Side-chain replacements in a nanobody against a DUF3797 protein

The target is a bacterial DUF3797 domain-containing protein, or possibly one domain of it, with the sequence: MNAMDFLRISPLINDCPNCSNQFVGNGEGTLEVDENIVKRTCKCGFNFEYDVNNGVSKKKIKQVIDEALNNL

The site combines a largely hydrophobic helix near the target's N terminus with neighbouring polar loops. The binder is a 119-residue nanobody that starts as: EVQLVESGGGVVQPGGSLRLSCAASGFAFSEYNLSWVRQAPGKGPEWVSRIGDDDSKIYYADSVKGRFTISRDNSKNTLYLQMNSLRPEDTALYYCARWLSDENDNFSSSQGTLVTVSS

This is the structural model for those sequences.
């Protein structure tokens, strides 16, 4: 994953979409990149995973965010 | 026109220091959260640090805690990263970014500023 793809995704998930927590680490949650997959977790239970091979459009990313919110 | 321009990179020896700047224009700088992201050659991007629209929401990646300090000067529309005790693994292209959770008008420069830590 290149930095430009990451920079298109990260602003949508830097704050937890469920509880607005901006922090990761120390048990607050995680923000990780594994090859083409961005993962964001929060202590509130929010769990997001996005594969950039699906494309980095705002619409697709928000759909995955909405699905993650619905699974809470 | 939204612009974010990184500067201050260079070549330093291990243990050295650098201060990166990110000059912003074309948007209400004080209203945005800001971040530094880096990408080492051949590696995936790494989120380095975040600063909220107020100074109470500062975060560092574990790999840089105690060595790097993020700050902002809203009167100069500038984001900073003070990097101390630099290590070879800090070698990367450093990018700044703005963000709000419900906003995807995230502008990022494709330039970045290169930091090379080499003995």
């Amino acid at each position: 994953m290149n930095a430009m793809d990451f920079l298109r995704i990260s602003p949508l998930i830097n704050d937890c979409p469920n509880c607005s927590n901006q922090f990761v680490g120390n048990g607050e949650g995680t923000l990780e990149v594994d090859e083409n997959i961005v993962k964001r977790t929060c202590k509130c239970g929010f769990n997001f995973e996005y594969d950039v091979n699906n494309g980095v459009s705002k619409k697709k990313i928000k759909q995955v965010i909405d699905e993650a919110l619905n699974n809470l | 026109e939204v612009q974010l321009v990184e500067s201050g990179g260079g070549v330093v020896q291990p243990g050295g220091s650098l201060r990166l700047s990110c000059a912003a224009s074309g948007f209400a700088f004080s209203e945005y959260n800001l971040s530094w992201v880096r990408q080492a050659p051949g590696k995936g991007p790494e989120w380095v640090s975040r600063i909220g629209d107020d100074d109470s929401k500062i975060y560092y990646a574990d790999s840089v805690k105690g060595r790097f300090t993020i700050s902002r000067d809203n009167s100069k529309n500038t984001l900073y990263l003070q990097m101390n005790s630099l290590r070879p693994e800090d070698t990367a292209l450093y990018y700044c970014a703005r963000w709000l959770s419900d906003e995807n008008d995230n502008f990022s420069s494709s330039q970045g500023t290169l930091v090379t830590v080499s003995s």

Both chains are numbered sequentially, without an antibody scheme. Initially, binder Val37, Pro45, Trp47 and Tyr95 cover the helix around target Ala3, Phe6 and Leu7, while the binder's CDR3 loop reaches target Pro11, Asp15 and Lys58. All structures and outcomes are computed predictions, not measurements. Each mutant is made from and compared with the best design so far, the incumbent.

The first mutant combines Lys57 to Asn, Leu100 to Val, Ser101 to Arg and Asn106 to Phe, and is predicted to associate less readily than the incumbent. In the starting design, which is kept, Lys57 rests on target Phe23, Ser101 hydrogen bonds to target Asp15, and Asn106 lies against target Pro11. The mutant cannot be placed reliably, so the fate of these contacts is unknown.

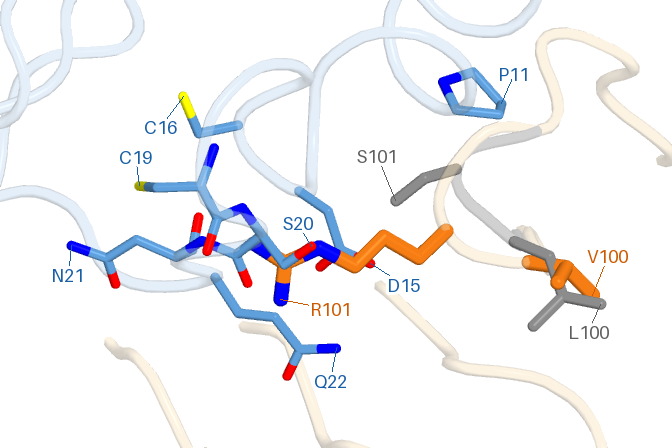
Ser101 to Arg and Leu100 to Val on the earlier pose near target Pro11 and Asp15, with old side chains gray, new ones orange and target residues blue. These views use one predicted model apiece and draw its polar contacts as dashes; the description keeps to bonds found in a majority of the models.

Together, Gly52 to Thr, Ser101 to Lys, Asp102 to Gly and Phe107 to Val are expected to raise affinity greatly. Val107 settles against target Leu7 and Arg8, where the bulkier phenylalanine had no lasting contact. Lys101 lies along target Asp15 and hydrogen bonds to target Ser20, the Gly102 backbone bonds to target Lys58, and Thr52 grazes target Gln22. A closer fit of CDR3 may explain the gain, though no replacement is isolated. All four are carried forward.

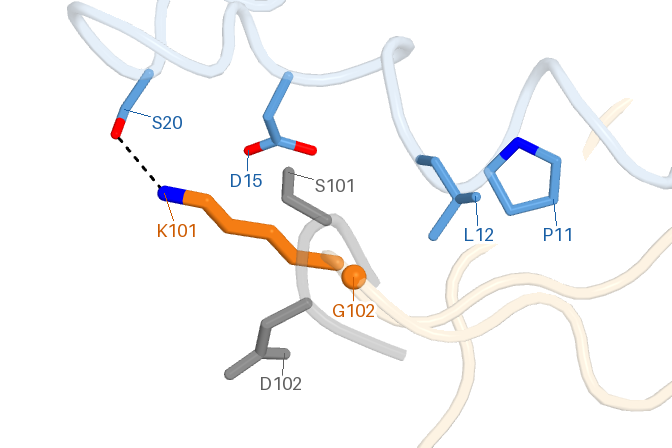
Ser101 to Lys and Asp102 to Gly with target Pro11, Leu12, Asp15 and Ser20.

Asn104 to Gln with Ser108 to Trp amounts to a large downgrade in predicted binding. Asn104 hydrogen bonds to the backbone of target Arg8 and nestles against target Leu12 and Lys58, while Ser108 only brushes target Met4. Either larger side chain might crowd the helix, but the mutant has no dependable pose and is dropped.

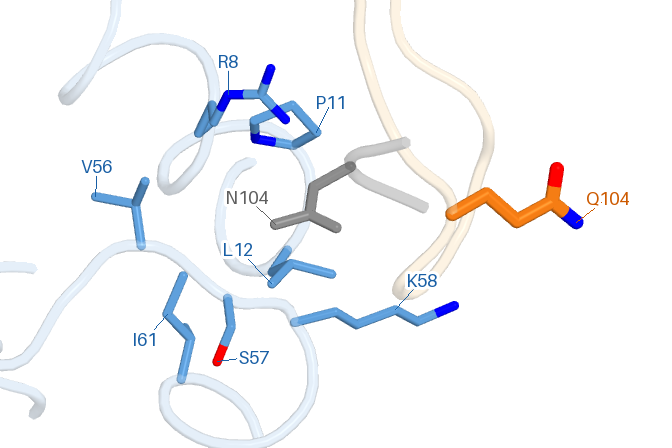
Asn104 to Gln on the earlier pose, with target Arg8, Leu12 and Lys58.

For Asn104 to Ser alone, the prediction is a roughly neutral change. Serine gives up target Arg8 but stays against target Leu12 and hydrogen bonds to target Lys58, which loses its bond to binder Gly102. A small polar residue apparently can trade one partner for another here. The incumbent keeps Asn104.

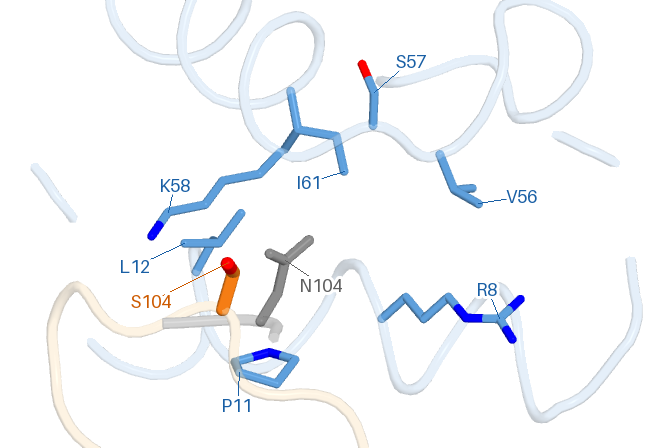
Asn104 to Ser among target Arg8, Leu12 and Lys58.

The modelled outcome of Arg50 to Ser, Glu103 to Leu, Asn104 to Phe and Val107 to Leu is a large loss of engagement. The set removes the side chains that hydrogen bond to target Asn14 and Gln22 (Arg50) and target Arg8 (Asn104), and adds bulk beside the helix. No credible complex emerges to separate these effects, and the incumbent stands.

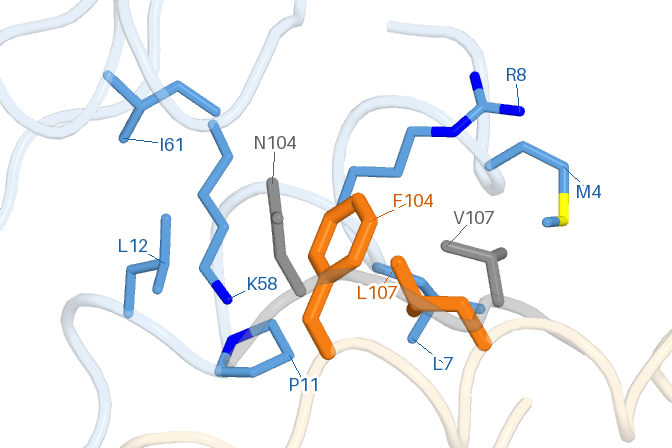
Asn104 to Phe and Val107 to Leu with target Leu7, Arg8 and Leu12.

The Glu103 to Asp form is predicted to perform better than the incumbent and replaces it. Both acids only skim target Pro11 and Leu12, so the shorter one probably acts through loop shape. Binder Lys101 exchanges its bond to target Ser20 for a salt bridge with target Asp15, and Gly102 gains a backbone-to-backbone hydrogen bond with target Pro11. Farther away, binder Asp62 meets target Gly25, while Tyr95 leaves target Met4.

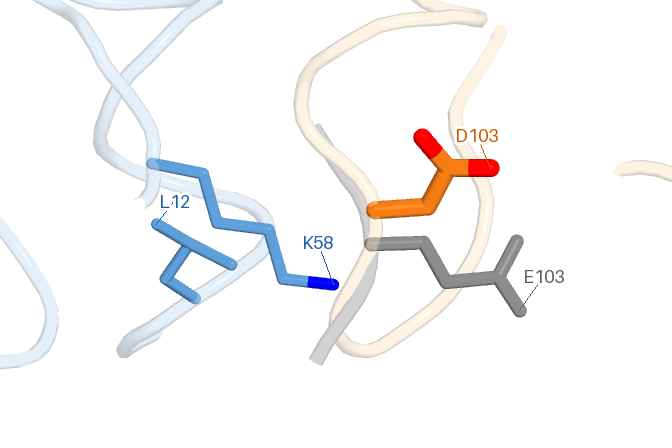
Glu103 to Asp near target Leu12 and Lys58.

A mutant carrying Arg50 to Tyr, Tyr59 to Asp, Trp99 to Tyr and Asp103 to Glu is computed to associate far less readily. In the incumbent, the Tyr59 ring covers target Gln22 and Phe23, and Trp99 covers target Pro11 and Asn14. Shrinking both, losing Arg50 and undoing the previous gain could each contribute. The pose is uncertain, and nothing is kept.

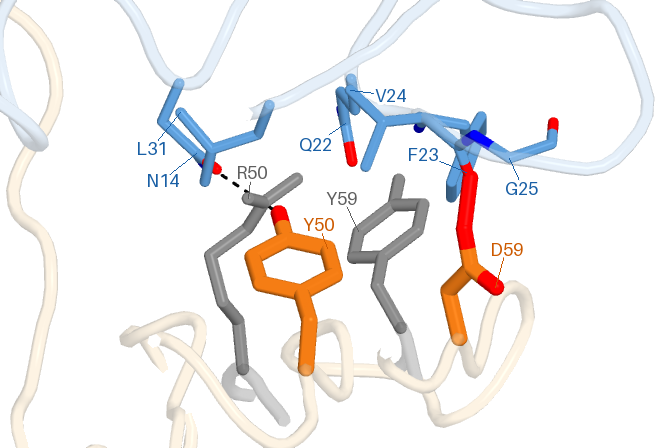
Arg50 to Tyr and Tyr59 to Asp with target Asn14, Gln22 and Phe23.

Trp99 to Tyr with Asn104 to Asp is expected to lower affinity sharply. The smaller ring keeps target Pro11 but loses target Asn14. Asp104 forms a salt bridge with target Lys62, abandoning the asparagine's hydrogen bonds to the backbone of target Arg8 and Val56. Unlike an amide, a carboxylate cannot donate to backbone carbonyls, which may account for part of the loss. The pair is discarded.

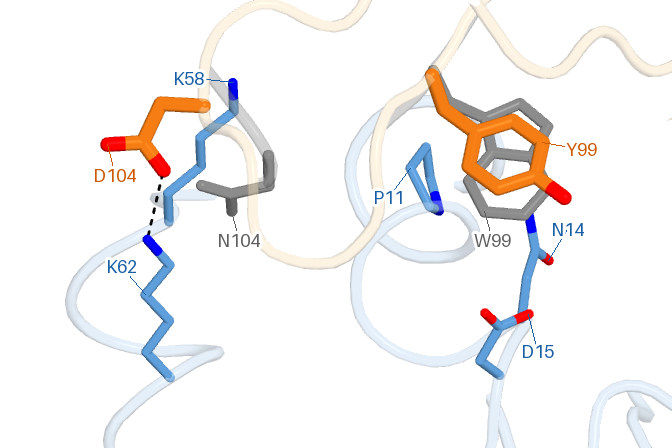
Asn104 to Asp and Trp99 to Tyr near target Pro11, Asn14, Lys58 and Lys62, with the old binder laid onto the new pose.

Arg50 to Asn with Leu100 to Asn is a large predicted downgrade and is set aside. Arginine hydrogen bonds to both target Asn14 and the backbone of target Gln22, whereas the shorter Asn50 scarcely reaches the former. Position 100 remains at the fringe of target Pro11. The visible loss is at position 50, but a cost from removing the leucine cannot be excluded.

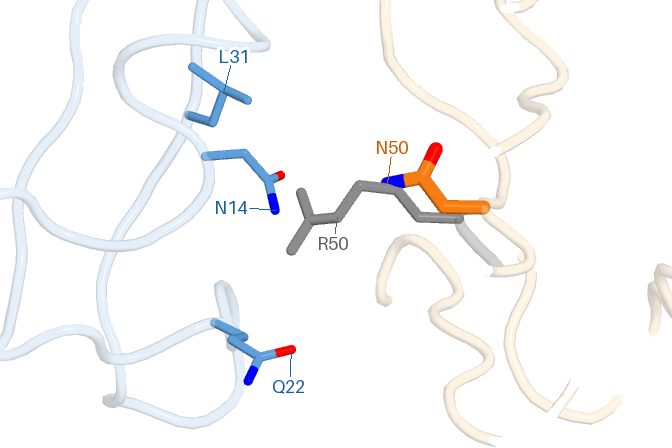
Arg50 to Asn with target Asn14, Gln22 and Leu31.

For Asn104 to Pro with Val107 to Asp, the prediction is a setback. Proline has no hydrogen bond donor and retains only target Leu12. Asp107 loses the valine's contacts with target Met4 and Leu7, a nonpolar patch that probably suits a charge poorly. Neither is adopted.

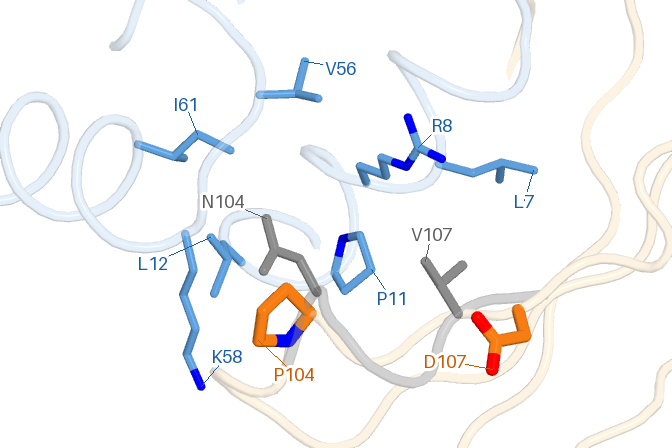
Asn104 to Pro and Val107 to Asp with target Leu7, Arg8 and Leu12.

The computed outcome of Ala28 to Thr, Leu34 to Met, Lys101 to Ser and Asn104 to Pro is a loss of engagement, leaving the incumbent in place. Positions 28 and 34 make no persistent target contact. Ser101 reduces the salt bridge with target Asp15 to a hydrogen bond, and Pro104 keeps its packing but lacks the amide that bonds to the target backbone. Either polar loss could matter.

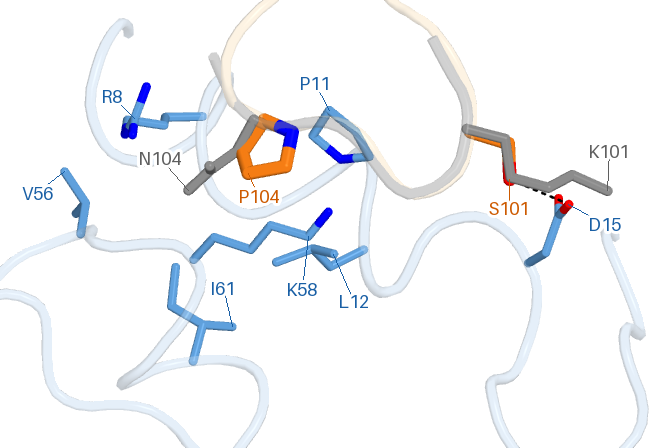
Asn104 to Pro and Lys101 to Ser with target Arg8, Asp15 and Val56.

The form with Arg50 to Asn and Val107 to Ile is predicted to perform far worse and is not retained. It again shortens the side chain spanning target Asn14 and Gln22, and it enlarges the one against target Met4 and Leu7. No trustworthy pose results, although the recurrence of Arg50 replacements in large losses suggests that the arginine matters.

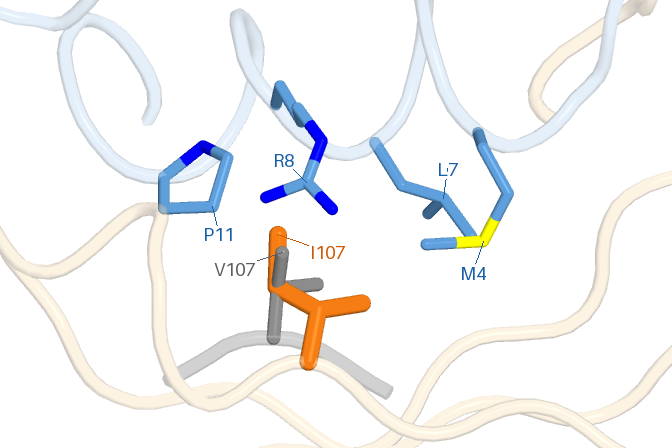
Val107 to Ile beside target Met4, Leu7, Arg8 and Pro11.

With Thr52 to Gln and Asp54 to Gly, the binder is modelled to associate more readily, and this mutant becomes the incumbent. Where threonine only grazed target Gln22, the longer glutamine rests on it and hydrogen bonds to target Asp15. Binder Asp53 gains a bond to target Gln22, while Arg50 loses its bond to target Asn14. Gly54 stays off the target but may help the loop adjust.

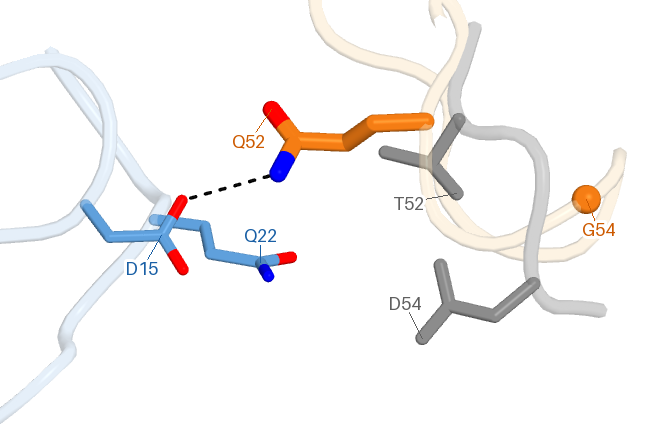
Thr52 to Gln and Asp54 to Gly with target Asp15 and Gln22.

Tyr59 to Met with Asp105 to Glu is expected to leave affinity about intact. Methionine preserves the packing against target Gln22 and Phe23 without the tyrosine's hydrogen bond, suggesting that nonpolar coverage is the main role here. Glu105 makes only glancing contact with target Arg8. The incumbent is unchanged.

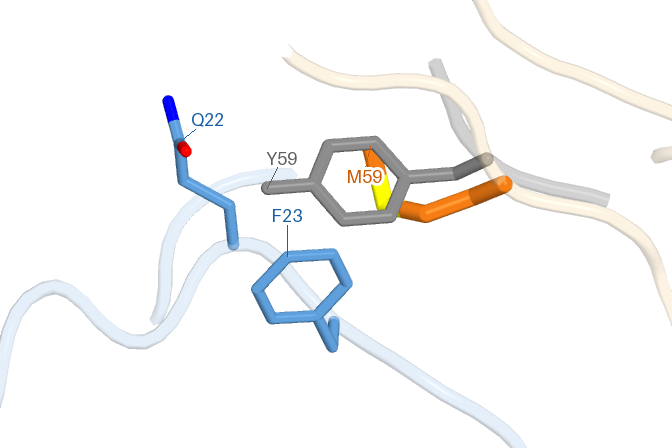
Tyr59 to Met beside target Gln22 and Phe23.

Asp53 to Gly with Asp103 to Leu represents a large downgrade in predicted binding and is dropped. Glycine removes the side chain that bonds to target Gln22, and leucine puts a hydrophobic group at a position with little target surface to cover. Either might disturb its loop, but the modelled complex is too uncertain to tell.

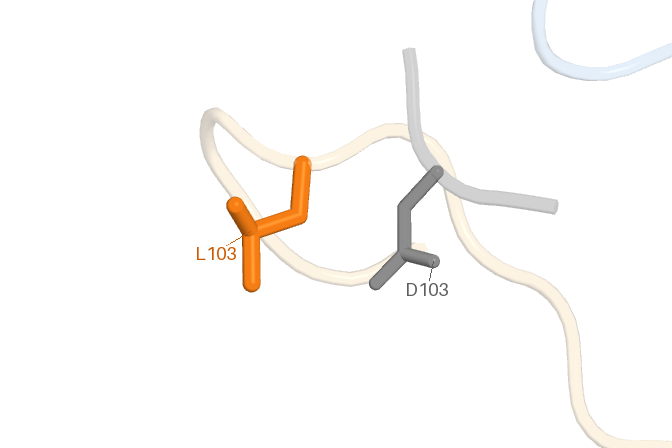
Asp103 to Leu, with no target residue near enough to be drawn.

For Arg50 to Tyr with Gln52 to Arg, the prediction is a large setback, and the incumbent stays. Tyr50 still engages target Asn14 and Gln22, and Arg52 adds a salt bridge with target Asp15, so the local contacts do not explain the result. Binder Val37 and Trp47 lose target Leu7 and Val24 respectively, hinting at a poorer hydrophobic fit.

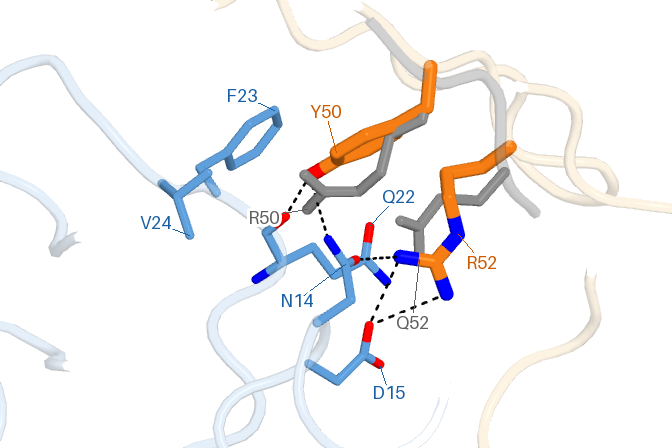
Arg50 to Tyr and Gln52 to Arg with target Asn14, Asp15 and Gln22.

The modelled outcome of Leu100 to Lys alone is a large loss of engagement. Leucine hardly meets target Pro11, and lysine makes no stable target contact. Yet binder Trp47 leaves target Phe6, and Gln52 and Asp53 lose their bonds to target Asp15 and Gln22. The leucine, which is kept, may support the conformation that positions these residues.

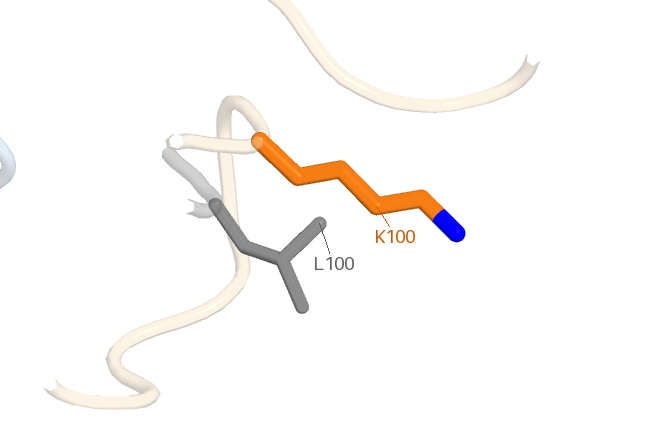
Leu100 to Lys, with no target residue within drawing range.

The Gly102 to Glu form is predicted to perform about on a par with the incumbent. The hydrogen bonds to target Pro11 and Lys58 come from the backbone and survive the added side chain, which probably explains the tolerance. Gly102 is retained.

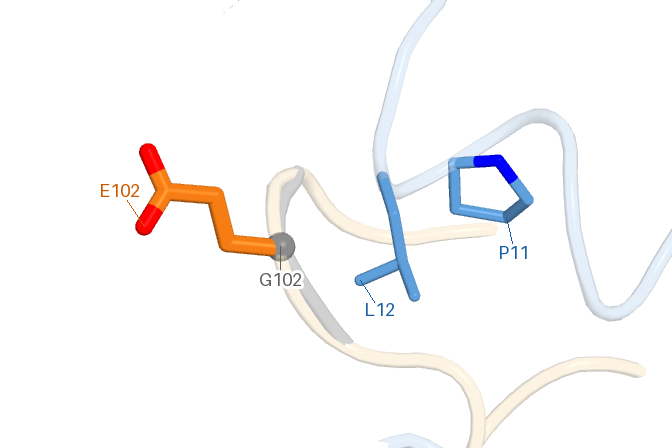
Gly102 to Glu near target Pro11 and Leu12.

The best design overall carries Gly52 to Gln, Asp54 to Gly, Ser101 to Lys, Asp102 to Gly, Glu103 to Asp and Phe107 to Val. It is predicted to bind far better than the start, with a confidently modelled interface, and reads: EVQLVESGGGVVQPGGSLRLSCAASGFAFSEYNLSWVRQAPGKGPEWVSRIQDGDSKIYYADSVKGRFTISRDNSKNTLYLQMNSLRPEDTALYYCARWLKGDNDNVSSSQGTLVTVSS

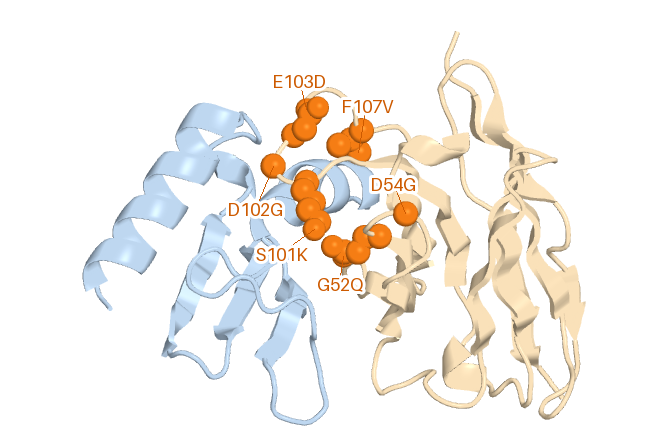
The final complex, with the target pale blue, the binder pale orange and side chains that differ from the start as orange spheres.

The predictions favor a binder that covers target Ala3, Met4, Phe6 and Leu7 with hydrophobic residues: Val37, Pro45, Trp47, Tyr95, Ala97 and a compact Val107. Around target Asn14, Asp15 and Gln22 they favor long hydrogen bond donors, namely Arg50, Gln52 and Lys101, supported by Asp53 and the broad ring of Trp99. Binder position 104 suits a small, neutral polar residue, Asn or Ser, against target Leu12 and Lys58. Position 59 appears to accept Tyr or Met over target Phe23, and position 102 works through its backbone with Gly or Glu. Leu100 and Asp103 are preferred despite minimal contact.

The predictions disfavor lysine at position 100. On the weaker evidence of combined replacements, they also disfavor replacing Arg50, shrinking Trp99, enlarging or charging position 107, and placing a bulky residue, an acid or proline at position 104. A new salt bridge is no guarantee of better predicted binding when existing packing or backbone hydrogen bonds are lost with it.